The starting design is a 70-residue helical minibinder against the regulatory protein MgsR from Oceanospirillales.

Target sequence: MNLYGIPNCDTVKKARKWLTDQGVEFTFIDFKKSPPTVEQIKQWVDAAGIEVVLNKRGTTWRKLDDATKAITDESVLINLMSEQPSMIKRPIFEFNGQIEVGFTPDTQSALTI

Starting binder sequence: SDEEERETIIRMIRIIIKAMASEISAAMAEEAMDFGKGQIASNPGVSALQLYHLLMAKKEQLRAEHHHHQ

This is the structural model for those sequences.
Amino acid sequence: MNLYGIPNCDTVKKARKWLTDQGVEFTFIDFKKSPPTVEQIKQWVDAAGIEVVLNKRGTTWRKLDDATKAITDESVLINLMSEQPSMIKRPIFEFNGQIEVGFTPDTQSALTI
Amino acid sequence: SDEEERETIIRMIRIIIKAMASEISAAMAEEAMDFGKGQIASNPGVSALQLYHLLMAKKEQLRAEHHHHQ
């Protein structure tokens, strides 16, 4: 299992602890040290949807100019996220060919099946 | 301001062309770049949002022409 995120994010810390408590082996991948490629982000968007993967609630998105915030083209948004990974929703789990985004009861159920 | 809008336009063109190069050929992405430069030259008052829409339409035109020849 691969777990992607930012190590000082509270939700990512909770996810890492939860996996350890479940006895699940995983590799943690820091978005800042190992920025995801356009191809990886496209895979996440194809699996979970742009509205799930793109984090519009954070300051990185909110500081963007109004013209950039009006962009709806997924390829442009994916490239923007590859340049500014802090706009990517975290954590992201890669497990058995599946992608799960965020740390919610639904994602916890998906990871225990 | 005009300088802020111009900086936004430059950033927007860069990211849009990079995105196009991952979807269509590098030659078609270069054609879209030349198209964008022509729009700025013929309309110095073009807004960043207007240019985004023009470039998205150009991308779809180029994609359609490429698929027709394949």

The binder rests its first and third helices on a mostly helical patch of MgsR. On helix 1, Met12, Ile15, Ile16 and Ala19 cover target Ile71, Ser75, Val76, Asn79 and Leu80. Beside them, Arg11 forms a salt bridge with target Asp65, while Arg14 and Lys18 pair with target Glu83. From helix 3, Tyr52, Met56 and Lys59 meet the target loop around Asp73. All structures and binding effects here are computed predictions, with no experimental measurements behind them.

Each design is compared with the baseline, the best binder so far. Substitutions are always in the binder, and target residues are marked as such.

## Design 1: Asp2Glu

Asp2, at the start of helix 1, makes no lasting contact with MgsR. The complex bearing Asp2Glu is predicted to be far tighter than the starting one, and this design becomes the baseline. Glu2 also has no lasting contact, and Glu23 stops packing against target Ser75, so the contacts do not explain the gain.

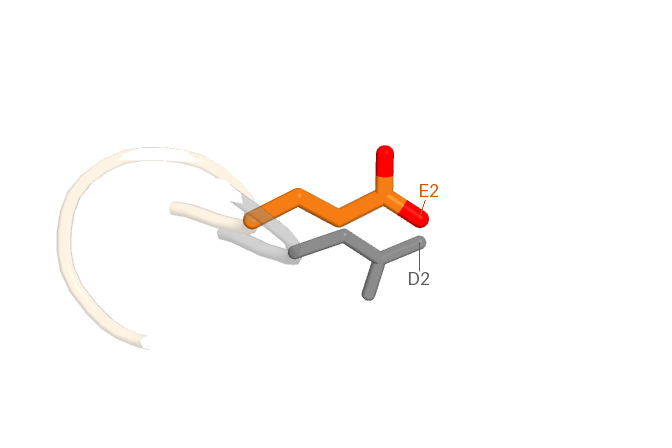
Asp2Glu, with the old side chain gray and the new one orange; target residues, otherwise blue, are too distant to draw. Throughout, dashed lines are the polar contacts of just the one model drawn; the text counts only contacts that most of the models share.

## Design 2: Ile15Met + Ala19Val

In the baseline, Ile15 lies against target Val76, Asn79, Leu80 and Glu83, and Ala19 against target Ser75, Val76 and Asn79. The predicted call on this pair is far worse. No reliable binding pose emerges. A longer, more flexible methionine or a bulkier valine may spoil the close fit, but their effects cannot be separated here.

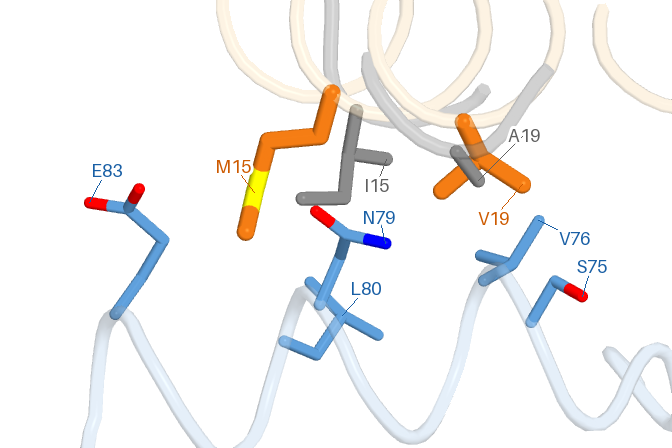
Ile15Met + Ala19Val beside target Ser75, Val76, Asn79, Leu80 and Glu83.

## Design 3: Ile15Leu + Glu23Lys

Ile15 covers the patch around target Leu80, while Glu23, further along helix 1, sits near the like charge of target Asp73. Swapped into the baseline, these substitutions are predicted to impair binding severely. The binder has no dependable placement. Lysine should relieve the repulsion in principle, but either it or leucine's different branching may disturb the fit.

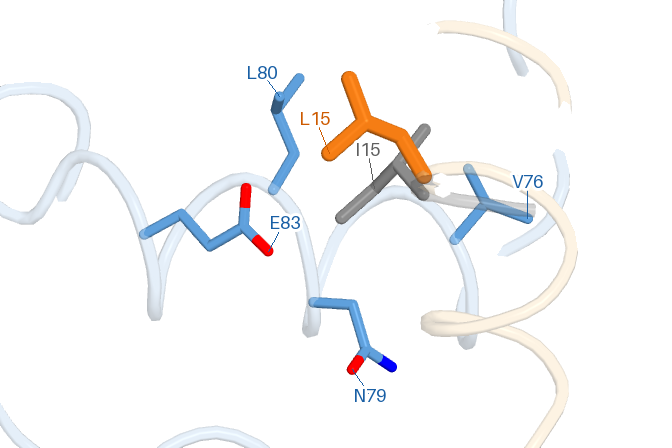
Ile15Leu laid onto the baseline pose, with target Val76, Asn79, Leu80 and Glu83.

## Design 4: Met12Tyr + Lys18Thr

Met12 touches target Ala67, and Lys18 pairs with target Glu83. Under these substitutions, the interface is expected to become much weaker. The pose is uncertain. Threonine cannot keep the salt bridge and tyrosine may crowd its neighbours, so either could be responsible.

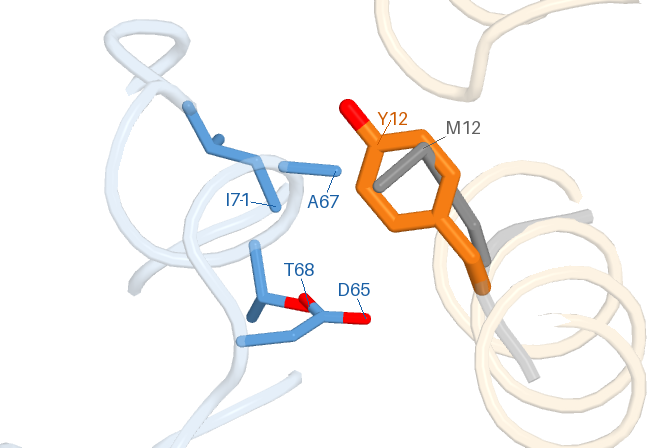
Met12Tyr with target Asp65, Ala67, Thr68 and Ile71.

## Design 5: Lys18Arg

Lys18 offers its positive charge to target Glu83. Predicted affinity after Lys18Arg is reduced. Arginine keeps the salt bridge and adds hydrogen bonds to target Asn79 and Ser82. These contacts do not account for the loss, a reminder that extra bonds need not improve a design.

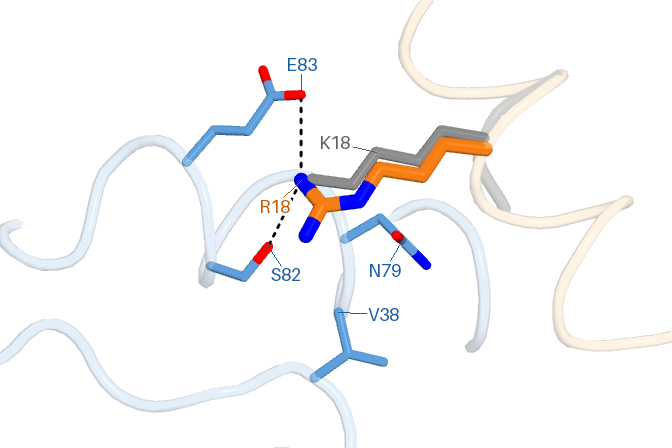
Lys18Arg with target Val38, Asn79, Ser82 and Glu83.

## Design 6: Ser22Thr + Tyr52His

Ser22 on helix 1 grazes target Ser75 and Asn79. Tyr52 rests on target Ile71 and hydrogen-bonds to the backbone of target Thr72 and Asp73. The expectation is that this pair greatly weakens binding. No clear pose results. The shorter histidine may fail to reach the loop backbone, although threonine could also contribute.

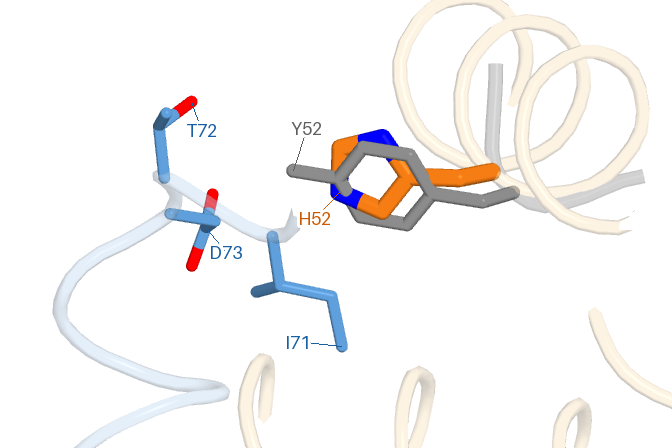
Tyr52His laid onto the baseline pose, with target Ile71, Thr72 and Asp73.

## Design 7: Lys18Arg + Met56Lys

Lys18 bridges to target Glu83, and Met56 leans on target Asp73. The modelled complex bearing both substitutions is far looser than the baseline. Arg18 keeps the bridge, but Lys56 finds no steady partner despite the nearby acid. The binder shifts, gaining helix 3 contacts while helix 1 releases target Asp65 and Ala67. Lys18Arg was unfavorable alone, and Met56Lys probably adds to the cost.

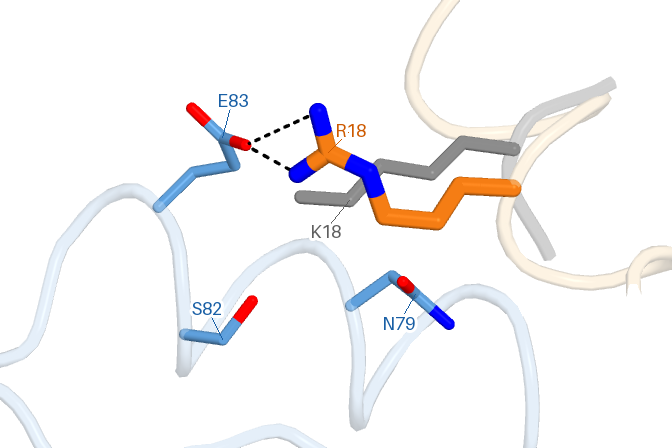
Lys18Arg with target Asn79, Ser82 and Glu83.

## Design 8: Tyr52Ile

Tyr52 combines packing against target Ile71 with hydrogen bonds to the adjoining backbone. The computed call on Tyr52Ile is far worse. The binder cannot be placed reliably. Isoleucine is shorter and has no polar group, which suggests that hydrophobicity alone is insufficient here.

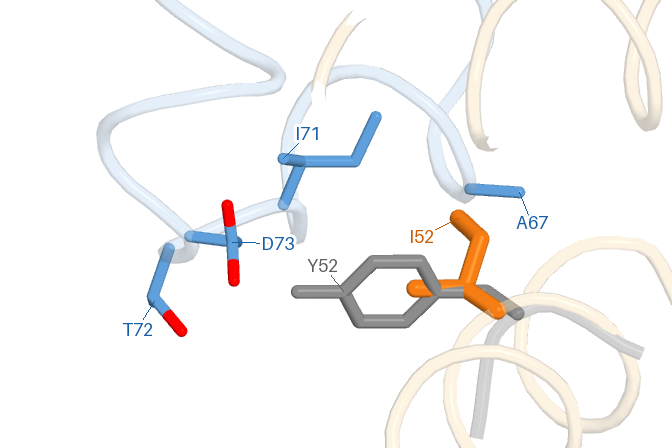
Tyr52Ile laid onto the baseline pose, with target Ala67, Ile71, Thr72 and Asp73.

## Design 9: Arg14Lys

Arg14 shares target Glu83 with Lys18. Swapped into the baseline, Arg14Lys is predicted to impair binding. Lys14 makes no lasting contact, and the pose shifts, bringing Ala48 and Leu49 onto MgsR while Arg11 loses target Asp65. The salt bridge from position 14 probably needs arginine's reach and broad guanidinium group.

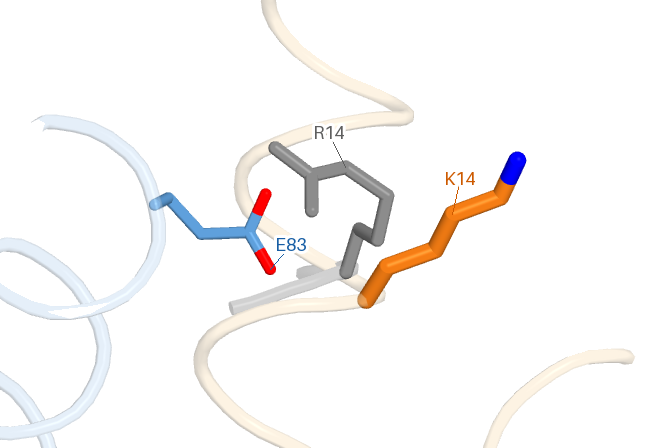
Arg14Lys with target Glu83.

## Design 10: Leu49Arg

Leu49 on helix 3 only brushes target Ala67 and Ala70. Under Leu49Arg, the interface is predicted to become much weaker. No trustworthy pose remains. A long, charged side chain is probably hard to accommodate against small nonpolar residues, even where the original contact is light.

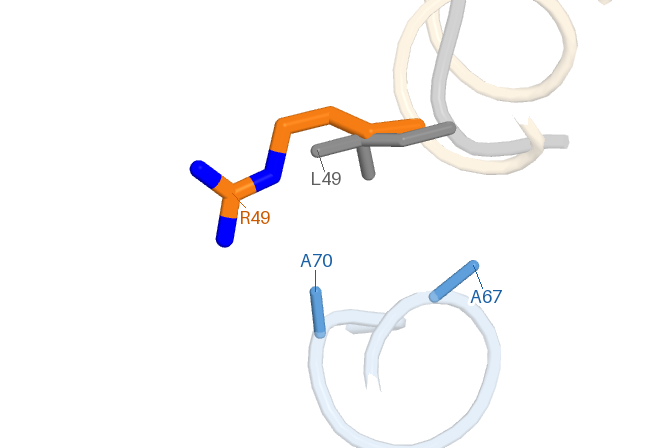
Leu49Arg laid onto the baseline pose, with target Ala67 and Ala70.

## Design 11: Glu23His

Glu23 holds a negative charge close to target Asp73. Computed affinity after Glu23His is sharply reduced. The pose is unresolved, and the contacts offer no explanation. As in design 3, removing an apparent repulsion does not guarantee a better prediction.

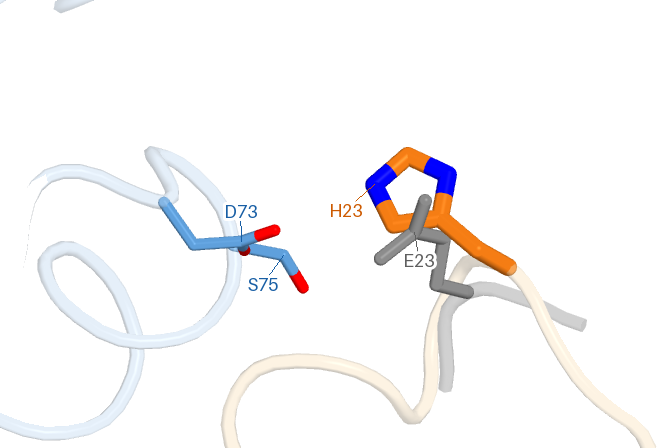
Glu23His laid onto the baseline pose, with target Asp73 and Ser75.

## Design 12: Tyr52Glu

Tyr52 holds the target loop from Ile71 to Asp73. The expectation is that Tyr52Glu leaves binding about unchanged, so the baseline keeps tyrosine. Glu52 preserves the packing on target Ile71 and the backbone hydrogen bonds, and adds a bond to target Thr72, while helix 1 trades some contacts. Set against Tyr52Ile, this suggests that reach and hydrogen bonding matter more than an aromatic ring.

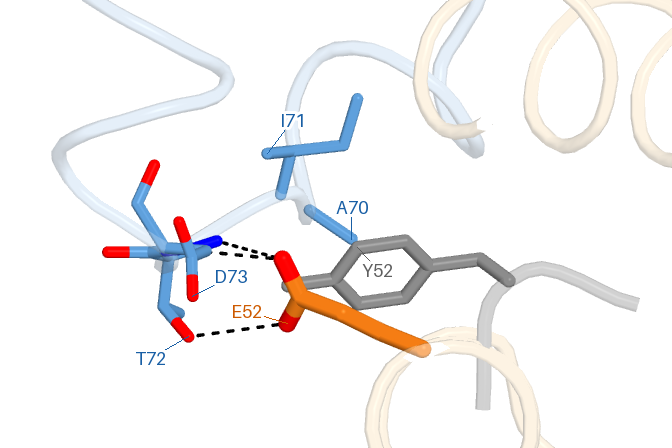
Tyr52Glu with target Ala70, Ile71, Thr72 and Asp73.

## Design 13: Thr8Ala

Thr8 on helix 1 lies against target Asp65. The complex bearing Thr8Ala is predicted to be tighter, and the substitution joins Asp2Glu in the baseline. Ala8 has no steady contact. The binder shifts, giving up contacts that include Arg11's salt bridge, while Ala48 settles on target Ala67 and Thr68, and Leu49 on target Ala67. The smaller side chain may let helix 3 seat better, although similar shifts accompanied losses in designs 7 and 9.

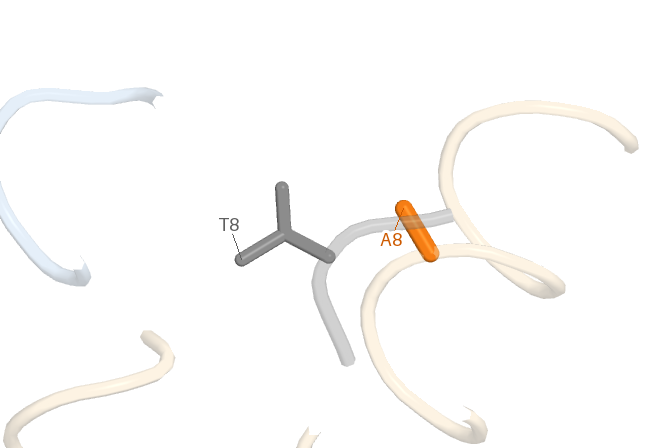
Thr8Ala, with the old binder laid onto the new pose and no target residue near enough to draw.

## Design 14: Lys18Asp

Lys18 now touches target Asn79 as well as pairing with target Glu83. The predicted call on Lys18Asp is worse. Asp18 only skims target Asn79. The likely cost is the lost salt bridge, perhaps compounded by placing one acid near another.

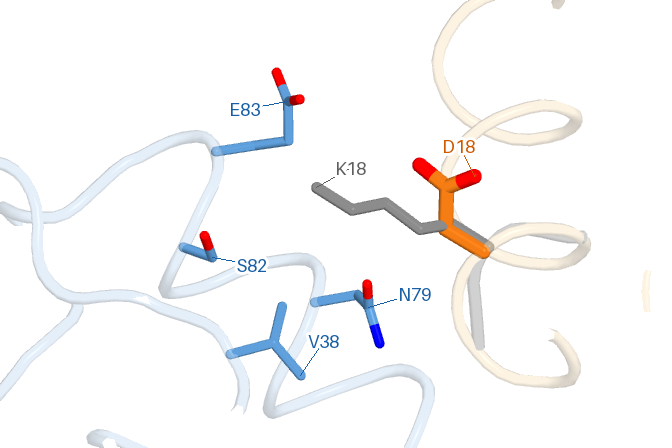
Lys18Asp with target Val38, Asn79, Ser82 and Glu83.

## Design 15: Lys18Arg + Leu49Ala

Lys18 meets target Asn79 and Glu83, and Leu49 now nestles against target Ala67, Ala70 and Ile71. Swapped into the baseline, the pair is predicted to impair binding severely. No convincing pose is found. Alanine probably leaves the nonpolar patch uncovered, but Lys18Arg may share the blame.

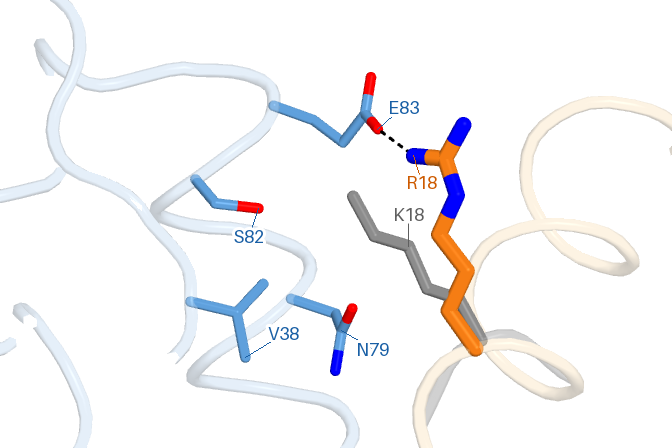
Lys18Arg beside target Val38, Asn79, Ser82 and Glu83.

## Design 16: Ala19Val

Ala19 fits against target Ser75 and Val76. Under Ala19Val, the interface is expected to become weaker. Valine keeps both contacts and Ile15 gains target Val76, but Ile16 loses that residue and Lys18 loses target Asn79 and Glu83. The added bulk seems to unseat neighbouring side chains.

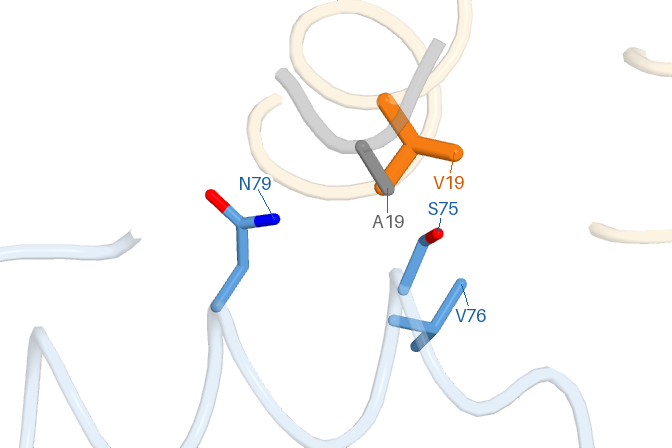
Ala19Val with target Ser75, Val76 and Asn79.

## Design 17: Met12Thr + Tyr52Glu

Met12 now rests on target Thr68. Tyr52 contacts target Ile71, Asp73 and Val76, with a hydrogen bond to the aspartate. Predicted affinity after both substitutions is greatly reduced. Thr12 hydrogen-bonds to target Thr68 and Glu52 to the target loop, but the pose shifts and Ile15 leaves target Asn79 and Glu83. The new bonds may come at the expense of central packing. Tyr52Glu was neutral only on an earlier baseline, so Met12Thr cannot be singled out.

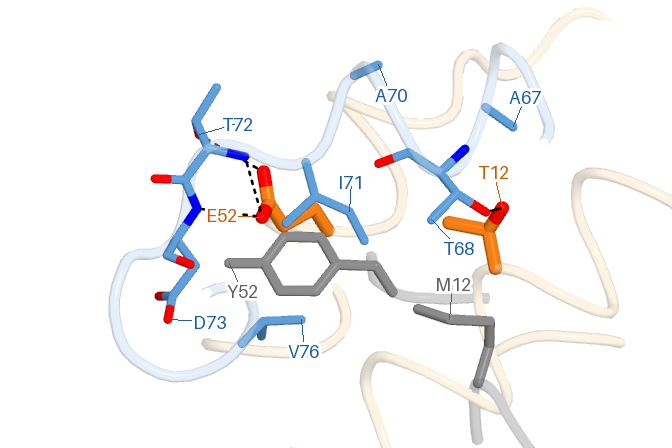
Met12Thr + Tyr52Glu with target Ala67, Thr68, Ile71, Thr72, Asp73 and Val76.

## Design 18: Ile9Lys + Ser47Asn

Ile9 on helix 1 has no steady partner, and Ser47, in the loop before helix 3, grazes target Ala67. The expectation is that this pair strengthens binding, and both enter the baseline. Asn47 packs against target Ala67, Lys9 makes no lasting contact, and Lys18 loses its packing on target Asn79. Closer loop packing or a more polar helix surface could help, but neither is tested alone.

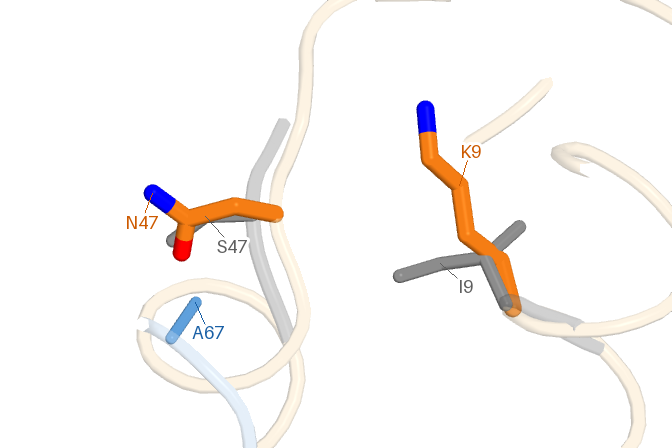
Ile9Lys + Ser47Asn with target Ala67.

## Design 19: Ile15Tyr + Tyr52Phe

Ile15 sits on target Asn79, Leu80 and Glu83, while Tyr52 packs along the target loop and hydrogen-bonds to its Asp73. The modelled complex bearing this pair is far looser than the baseline. Its pose is undetermined. Tyrosine may be too large at position 15, and phenylalanine lacks the hydroxyl at position 52; either or both could matter.

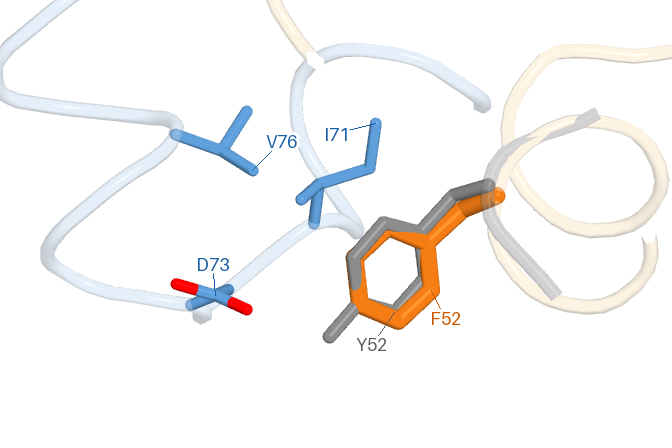
Tyr52Phe laid onto the baseline pose, with target Ile71, Asp73 and Val76.

## What MgsR wants from a binder

The best overall is design 18, carrying Asp2Glu + Thr8Ala + Ile9Lys + Ser47Asn. It is predicted to bind far better than the start, with a confidently modelled interface.

Final binder sequence: SEEEEREAKIRMIRIIIKAMASEISAAMAEEAMDFGKGQIASNPGVNALQLYHLLMAKKEQLRAEHHHHQ

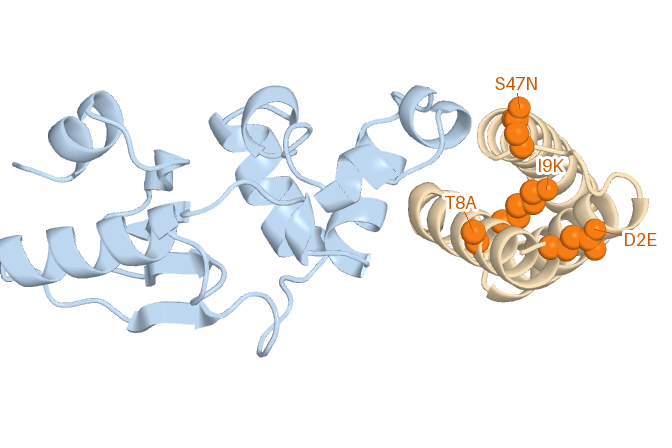
The final complex, with MgsR pale blue, the binder pale orange and the side chains that differ from the start as orange spheres.

On helix 1, the predictions favor closely fitted nonpolar side chains: Met12 on target Thr68, Ile15 and Ile16 around target Leu80 and Val76, and a small Ala19 against target Ser75. Target Glu83 is best met by arginine at position 14 and lysine at 18, since exchanging either for the other basic residue lowers predicted binding.

Around helix 3, they favor Asn47, Ala48 and a nonpolar Leu49 over the target surface from Ala67 to Ile71, and a side chain at 52 that both packs and hydrogen-bonds to the target loop. Outside the steady contacts, they prefer Glu2, Ala8 and, in combination with Asn47, Lys9.

They argue against extra bulk at 19, an acid at 18, arginine at 49, a purely nonpolar residue at 52 and histidine in place of Glu23. Every replacement of Met12 or Ile15 also fares poorly, though always alongside another substitution, so keeping both is the safer reading.